# Side-chain replacements in a minibinder against a Verruc_Plancto-restricted protein

Target, a Verruc_Plancto-restricted protein from Verrucomicrobiota (possibly a single domain of it): MQSIGFQEALEQILASDTRYHAEAYAFLRDALEGTLKRRKKARKDAPPSHVNAAELLDGFRIHALQECGPMAVTVLDYWGVRSCEDVGNMVFNLVNAGAFGKTDEDTIESFRQGYDFREAFVIPFLPEPTNLSAGASGVVGKKQ

Starting design, a 64-residue minibinder: MTPLDRIYIEGYEKLSAIMLETLKIIDAVGNASKSRRLFKKALKGFKKAWRDVEAFLAEEAKKQ

Predicted structure:
């Protein structure tokens, strides 16, 4: 189903914007699907509402970490996706091609204000700064 | 930064480089369905290998 309409949208997009690999768009669609699934599980009786940039970006982070683990930043970089702004560019491309539904409040600035990719996808797999210095500040038990 | 932490970071960087070359090979397969399946298999293998390395390094850190 989605592959017929979605595939046509991808061909349209890639004819004029080659910044992002075709698989990056499929990955983003899967991330949106996961986001909607988690939202529905969390609030079954809530009325339908648009997915805003913050919610989609959080779902994208969760999806990328689940699928790619420590390799997330490398996979995304291979696809040309290096920032939340890039995610926003892909979202607008899919909306303009008719593959994604519109949202009232999405702007590219909303995506630009998203998380840093190194903090989201690299830092969690490196030694934590506080763990590197575990117990370093602790003079405990000054009684007088 | 400990010497173990430095080895950890360097290992992450080398794994990333190997994953990049693997992505290029998968992308060259020329069959989209097979490429996607190989991609998921490769990621699963890399995630498992990294977890094993992390567990080993955590045990080494406890010893010294």

The site is mostly helical. It centres on target residues Gln66 to Trp79, including a short loop at Gly69 and Pro70 and the nonpolar Met71 and Val75. Target His21, Glu23, Arg29 and Asp30 form a polar flank, while Val122, Phe125, Leu126 and Pro127 form a hydrophobic one. The binder lays two helices across this surface.

All structures and binding effects here are computed estimates that only experiments could confirm. Each design makes one replacement in the current lead, the best sequence so far, beginning with the starting design.

## Lys47 to Tyr

Binder Lys47, in helix 2, hydrogen-bonds to the backbone of target Gln66 and Glu67 and lies against Glu67, Cys68 and Gly69. With Tyr here, predicted affinity is far lower. The ring touches target Gly69 and Pro70 but makes neither hydrogen bond, and binder Met19 loses target Thr74. Lysine's flexible chain and amino group probably suit the exposed backbone better than a rigid ring does.

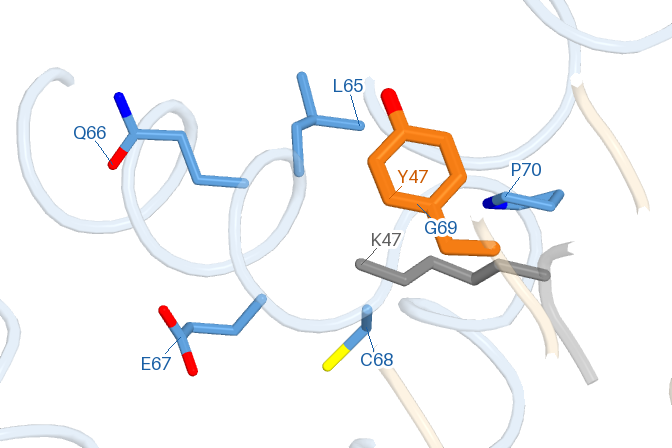
Lys47 to Tyr, with the old side chain in gray, the new one in orange and target residues Leu65 to Pro70 in blue. Throughout, dashed lines are the polar contacts of just the one model drawn; the discussion ignores those that don't recur across predictions.

## Leu23 to Val

In helix 1, binder Leu23 rests on target Val75 and Tyr78. The Val design scores below the current lead. It keeps Tyr78 but loses Val75, and binder Met19 parts from target Thr74. Valine is also hydrophobic, but it appears too short to fill this space.

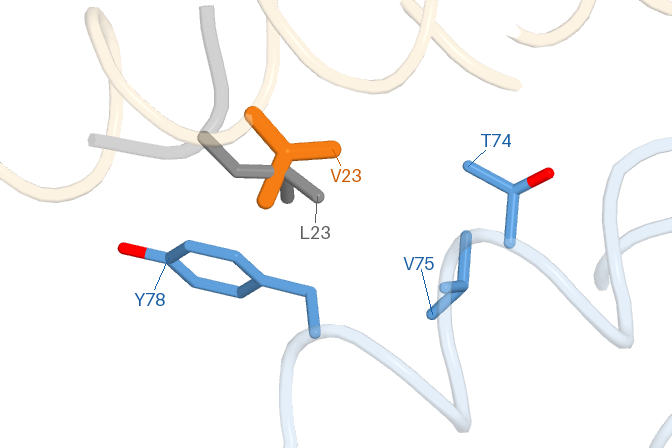
Leu23 to Val beside target Thr74, Val75 and Tyr78.

## Leu23 to Asp

This design puts Asp where binder Leu23 meets target Val75 and Tyr78. Predicted affinity falls far below that of the current lead. The complex cannot be modelled reliably, so the new contacts are unknown. A plausible cause is the cost of stripping water from a carboxylate to place it against a largely nonpolar patch.

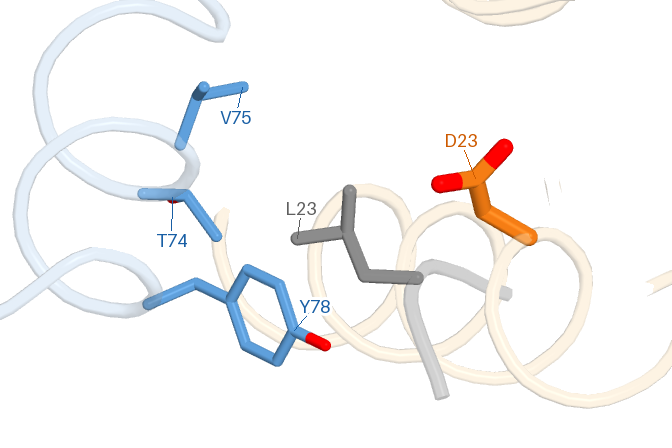
Leu23 to Asp, shown with target Thr74, Val75 and Tyr78.

## Leu43 to Trp

Binder Leu43, in helix 2, sits against target Cys68. Replacing it with Trp gives a much lower predicted affinity. Trp touches target Glu67, Cys68 and Val75 and hydrogen-bonds to the Glu67 backbone, but the binder shifts. Its Tyr12 loses target Val122, its Met19 loses target Thr74, and its Lys47 loses the bond to target Glu67. The indole seems to fit only by disturbing the wider interface.

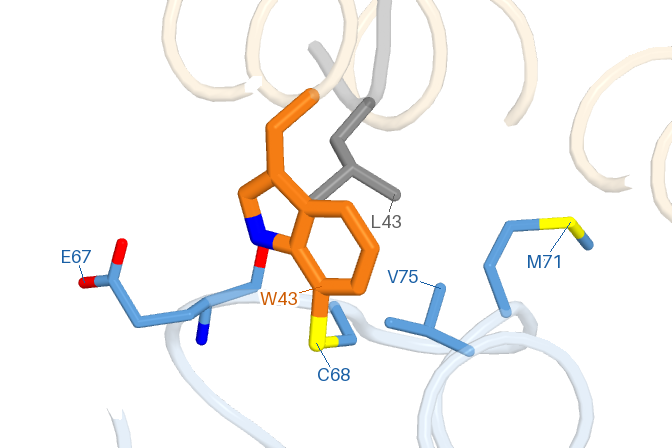
Leu43 to Trp among target Glu67, Cys68, Met71 and Val75.

## Phe39 to Met

Binder Phe39, in helix 2, contacts target Val75 and Trp79. The Met design scores about level with the current lead and is not kept. Methionine touches only Trp79, which suggests that the position does not need an aromatic ring.

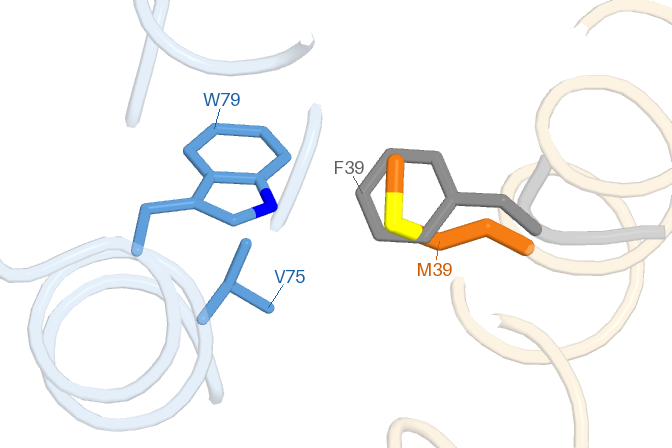
Phe39 to Met next to target Val75 and Trp79.

## Leu23 to Phe

Phe brings an aromatic ring to the spot where binder Leu23 touches target Val75 and Tyr78. This design scores far below the current lead. The ring keeps those partners, and binder Arg36, Phe39 and Trp50 gain packing against target Glu23, Tyr78 and Met71, respectively. However, binder Tyr12 loses target Val122, Phe125 and Leu126. The extra bulk may lever helix 1 away from the hydrophobic flank.

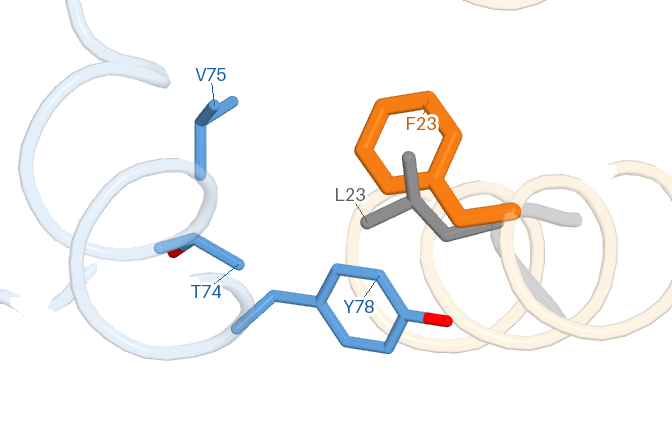
Leu23 to Phe with target Thr74, Val75 and Tyr78.

## Glu54 to Asp

Binder Glu54, in helix 2, only grazes target Phe125. Shortening it to Asp leaves predicted affinity essentially unchanged, and Glu stays. Asp has no lasting contact with the target, so the original touch probably contributes little.

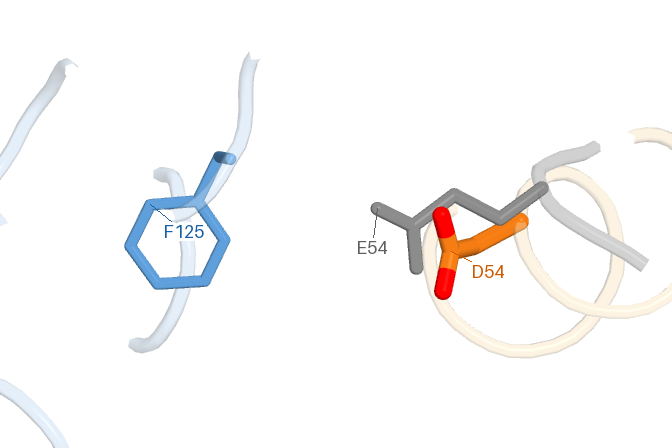
Glu54 to Asp near target Phe125.

## Leu23 to Tyr

Here binder Leu23, the neighbour of target Val75 and Tyr78, becomes Tyr, whose ring carries a hydroxyl. Predicted affinity is much lower. Tyr lies against target Tyr78 and hydrogen-bonds to Trp79, while binder Leu20 picks up target Thr74 and binder Phe46 picks up target Pro70. As with Phe, binder Tyr12 leaves target Val122, Phe125 and Leu126, so ring size is the likely problem.

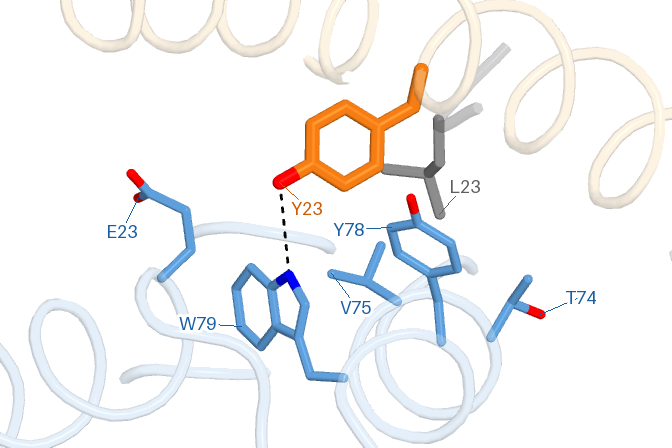
Leu23 to Tyr among target Glu23, Thr74, Val75, Tyr78 and Trp79.

## Phe39 to Leu

Leu takes the place of binder Phe39, whose ring meets target Val75 and Trp79. The design scores above the starting design and becomes the current lead. Leu39 touches only Trp79, while binder Met19 now reaches target Val75. Met at position 39 also gives up the ring, without a gain, so leucine's compact, branched shape may be what lets the neighbouring residues settle more closely.

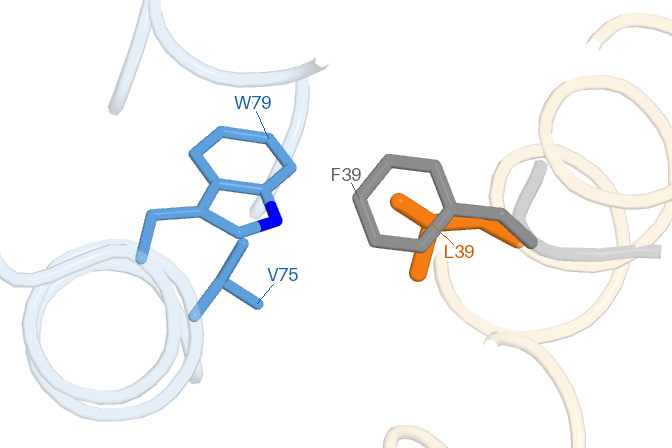
Phe39 to Leu beside target Val75 and Trp79.

## Glu54 to Ala

On the Leu39 lead, Ala removes the charge of binder Glu54, which brushes target Phe125. The two designs score about the same, and the lead is unchanged. Ala makes no regular target contact. Together with the Asp result, this suggests that neither length nor negative charge matters much here.

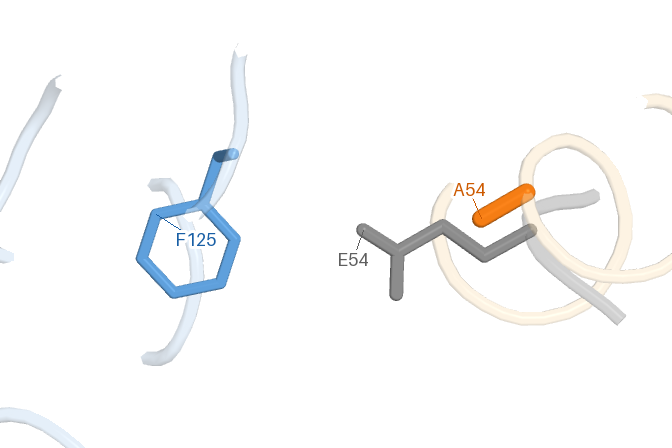
Glu54 to Ala, shown with target Phe125.

## Leu15 to Met

Binder Leu15, in helix 1, lies against target Met71. With Met in its place, predicted affinity holds steady, and Leu is retained. The new side chain has the same partner, so either hydrophobic residue appears able to cover it.

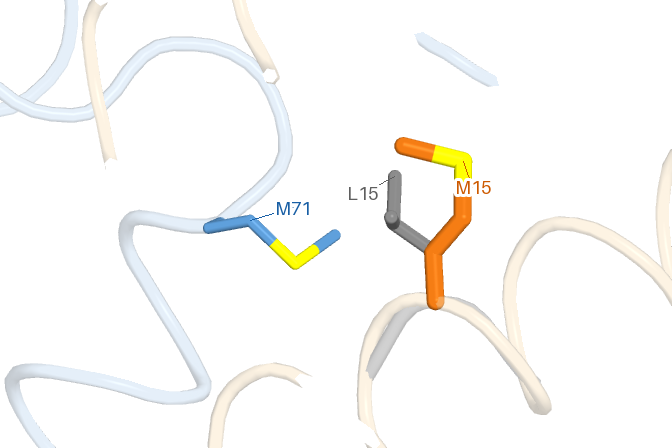
Leu15 to Met at target Met71, with the old binder overlaid on the new pose.

## Asp5 to Leu

Near the start of helix 1, binder Asp5 touches target Pro127. The Leu design scores on a par with the current lead and is set aside. Leu also meets Pro127, but binder Ile9 loses its contact with that proline. Any benefit from a more hydrophobic residue may be cancelled by this loss.

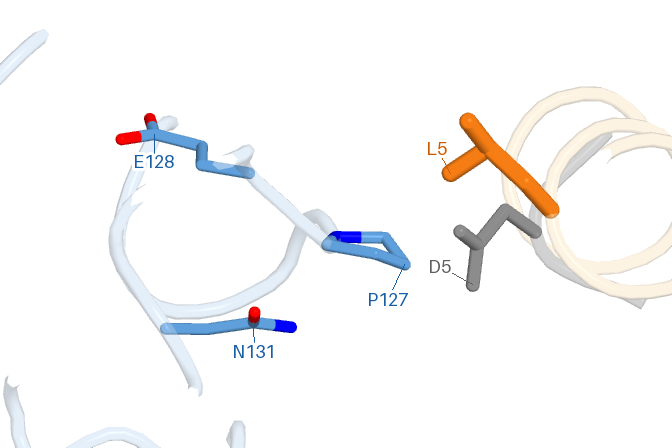
Asp5 to Leu near target Pro127, Glu128 and Asn131.

## Leu20 to Val

Binder Leu20, midway along helix 1, leans on target Tyr78. Predicted affinity is similar with Val, so the lead keeps Leu. Val only skims target Thr74 and Tyr78. Binder Ser16 gains a hydrogen bond to Thr74, while binder Leu23 loses the Thr74 contact it has in the current lead. These small changes may balance out.

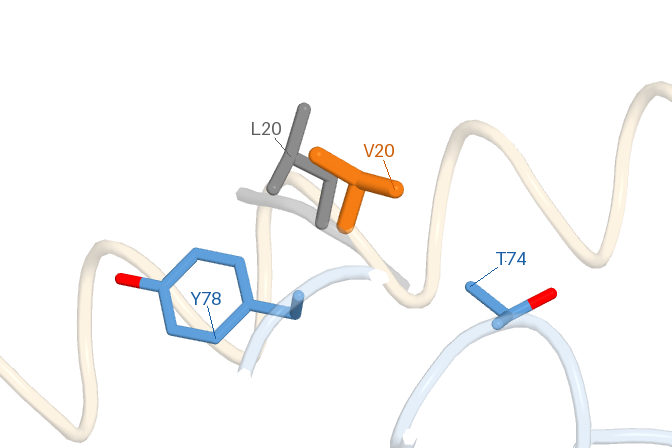
Leu20 to Val next to target Thr74 and Tyr78.

## Asp5 to Lys

Lys reverses the charge at binder Asp5, beside target Pro127. This makes no clear difference to predicted affinity and is not carried forward. Lys keeps the proline contact, though binder Met19 slips off target Val75. With acidic, basic and nonpolar residues all scoring alike, position 5 seems indifferent to charge.

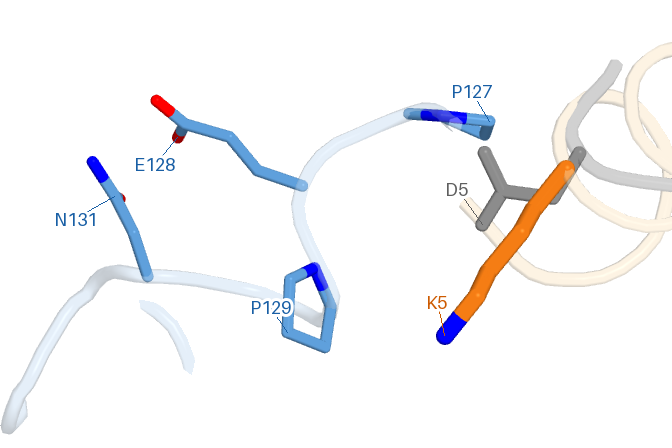
Asp5 to Lys with target Pro127, Glu128, Pro129 and Asn131.

## Leu43 to Val

Binder Leu43, which covers target Cys68, is shortened to Val. The result scores far below the current lead. Val still touches Cys68, but binder Met19 loses target Val75 and binder Lys47 no longer rests against target Glu67. Valine's shorter reach and lower helix propensity could both contribute. Given the Trp result, this position probably needs a close match in size and shape.

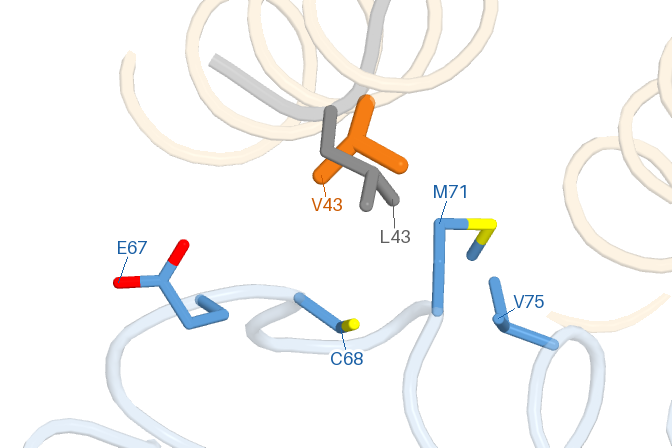
Leu43 to Val among target Glu67, Cys68, Met71 and Val75.

## Pro3 to Glu

Binder Pro3 sits at the beginning of helix 1, with no consistent target partner. The Glu design is about even with the current lead, which stands. Glu finds no partner either, as might be expected of a position outside the interface.

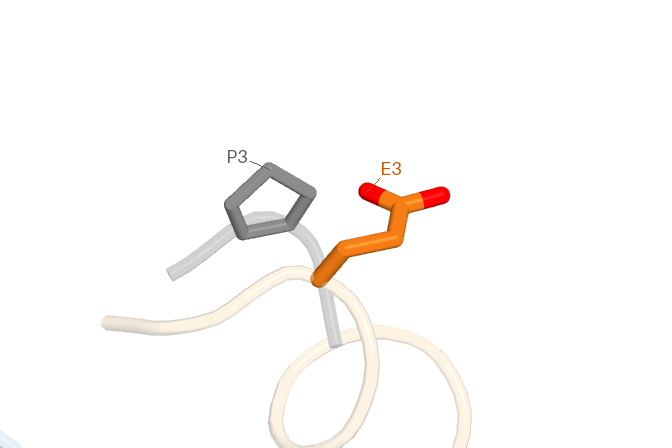
Pro3 to Glu, with no target residue near enough to show.

## Met19 to Leu

In the current lead, binder Met19 extends from helix 1 across target Met71, Thr74 and Val75. Predicted affinity is lower with Leu. It keeps Met71 and Thr74 but misses Val75, and binder Tyr12 loses target Phe125. Binder Tyr8 gains a hydrogen bond to the Phe125 backbone and binder Lys24 touches target Tyr78, apparently without making up the difference. Methionine's longer, unbranched chain probably spans this patch better.

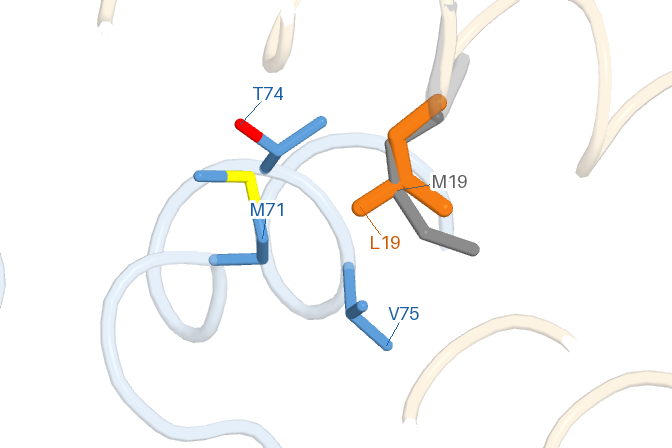
Met19 to Leu beside target Met71, Thr74 and Val75.

## Ile18 to Ala

Binder Ile18, in helix 1, makes no sustained contact with the target. The Ala design scores above the current lead and replaces it, carrying both Leu39 and Ala18. Ala does not engage the target either, so the contacts do not explain the gain. One possibility is that alanine's high helix propensity steadies helix 1.

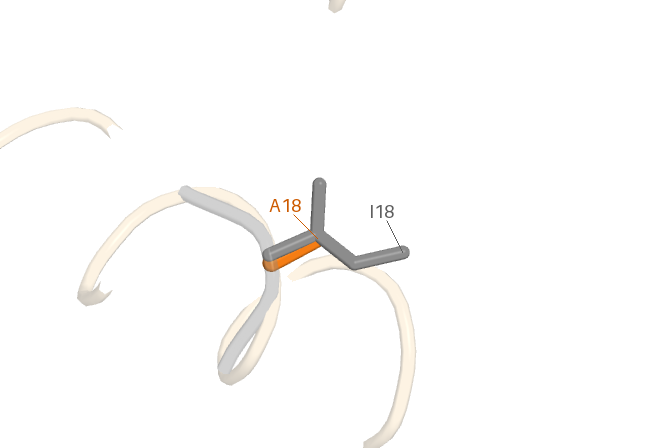
Ile18 to Ala, with no target residue close enough to appear.

## Tyr8 to Arg

Binder Tyr8, early in helix 1, rests on target Pro127. With Arg here, predicted affinity is higher, and this design becomes the current lead. Arg touches both target Leu126 and Pro127, although binder Tyr12 loses its hydrogen bond to the backbone of target Pro70. No new salt bridge appears, so the benefit may come from the long side chain lying along the target's loop.

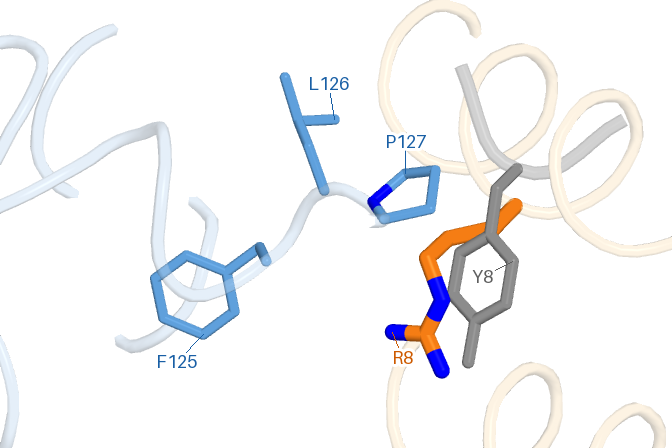
Tyr8 to Arg alongside target Phe125, Leu126 and Pro127.

## Phe39 to Leu, Ile18 to Ala and Tyr8 to Arg together

The highest-ranked design in the series: MTPLDRIRIEGYEKLSAAMLETLKIIDAVGNASKSRRLLKKALKGFKKAWRDVEAFLAEEAKKQ

It carries these three replacements and scores far above the starting design, and its interface is modelled with confidence.

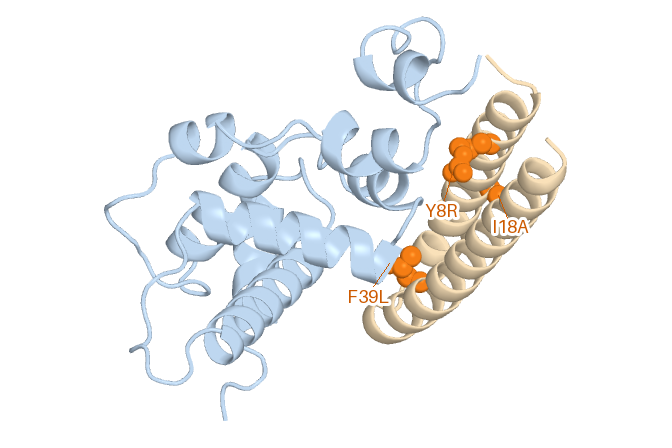
The whole final complex, with the target in pale blue, the binder in pale orange and binder Arg8, Ala18 and Leu39 as orange spheres.

## What the target wants from a binder

The predictions favor closely fitted, non-aromatic hydrophobic side chains at the centre of the interface. Binder Leu23 covers target Thr74, Val75 and Tyr78, binder Leu43 covers target Cys68, and binder Met19 spans target Met71, Thr74 and Val75. Against target Trp79, Leu is preferred to Phe or Met at binder position 39.

Around this centre, they favor binder Lys47 for hydrogen bonding to the backbone at target Gln66, and binder Arg8 along target Leu126 and Pro127. The final model also places binder Tyr12 on the hydrophobic flank and binder Phe46 and Trp50 on target Met71 and Pro70, respectively. Binder Asp27 hydrogen-bonds to target His21 and Tyr78, and binder Arg36 forms a salt bridge with target Asp30. Alternatives at these five positions are untested. Away from the target, Ala is favored over Ile at binder position 18, while positions 3, 5, 15, 20 and 54 tolerate the replacements tried.

The binder residues predicted to be unfavorable are Val, Asp, Phe or Tyr at position 23, Val or Trp at 43, Leu at 19 and Tyr at 47. Extra bulk at 23 or 43 calls for particular caution, because in the models its new contacts come with a loss of packing between binder Tyr12 and the hydrophobic flank.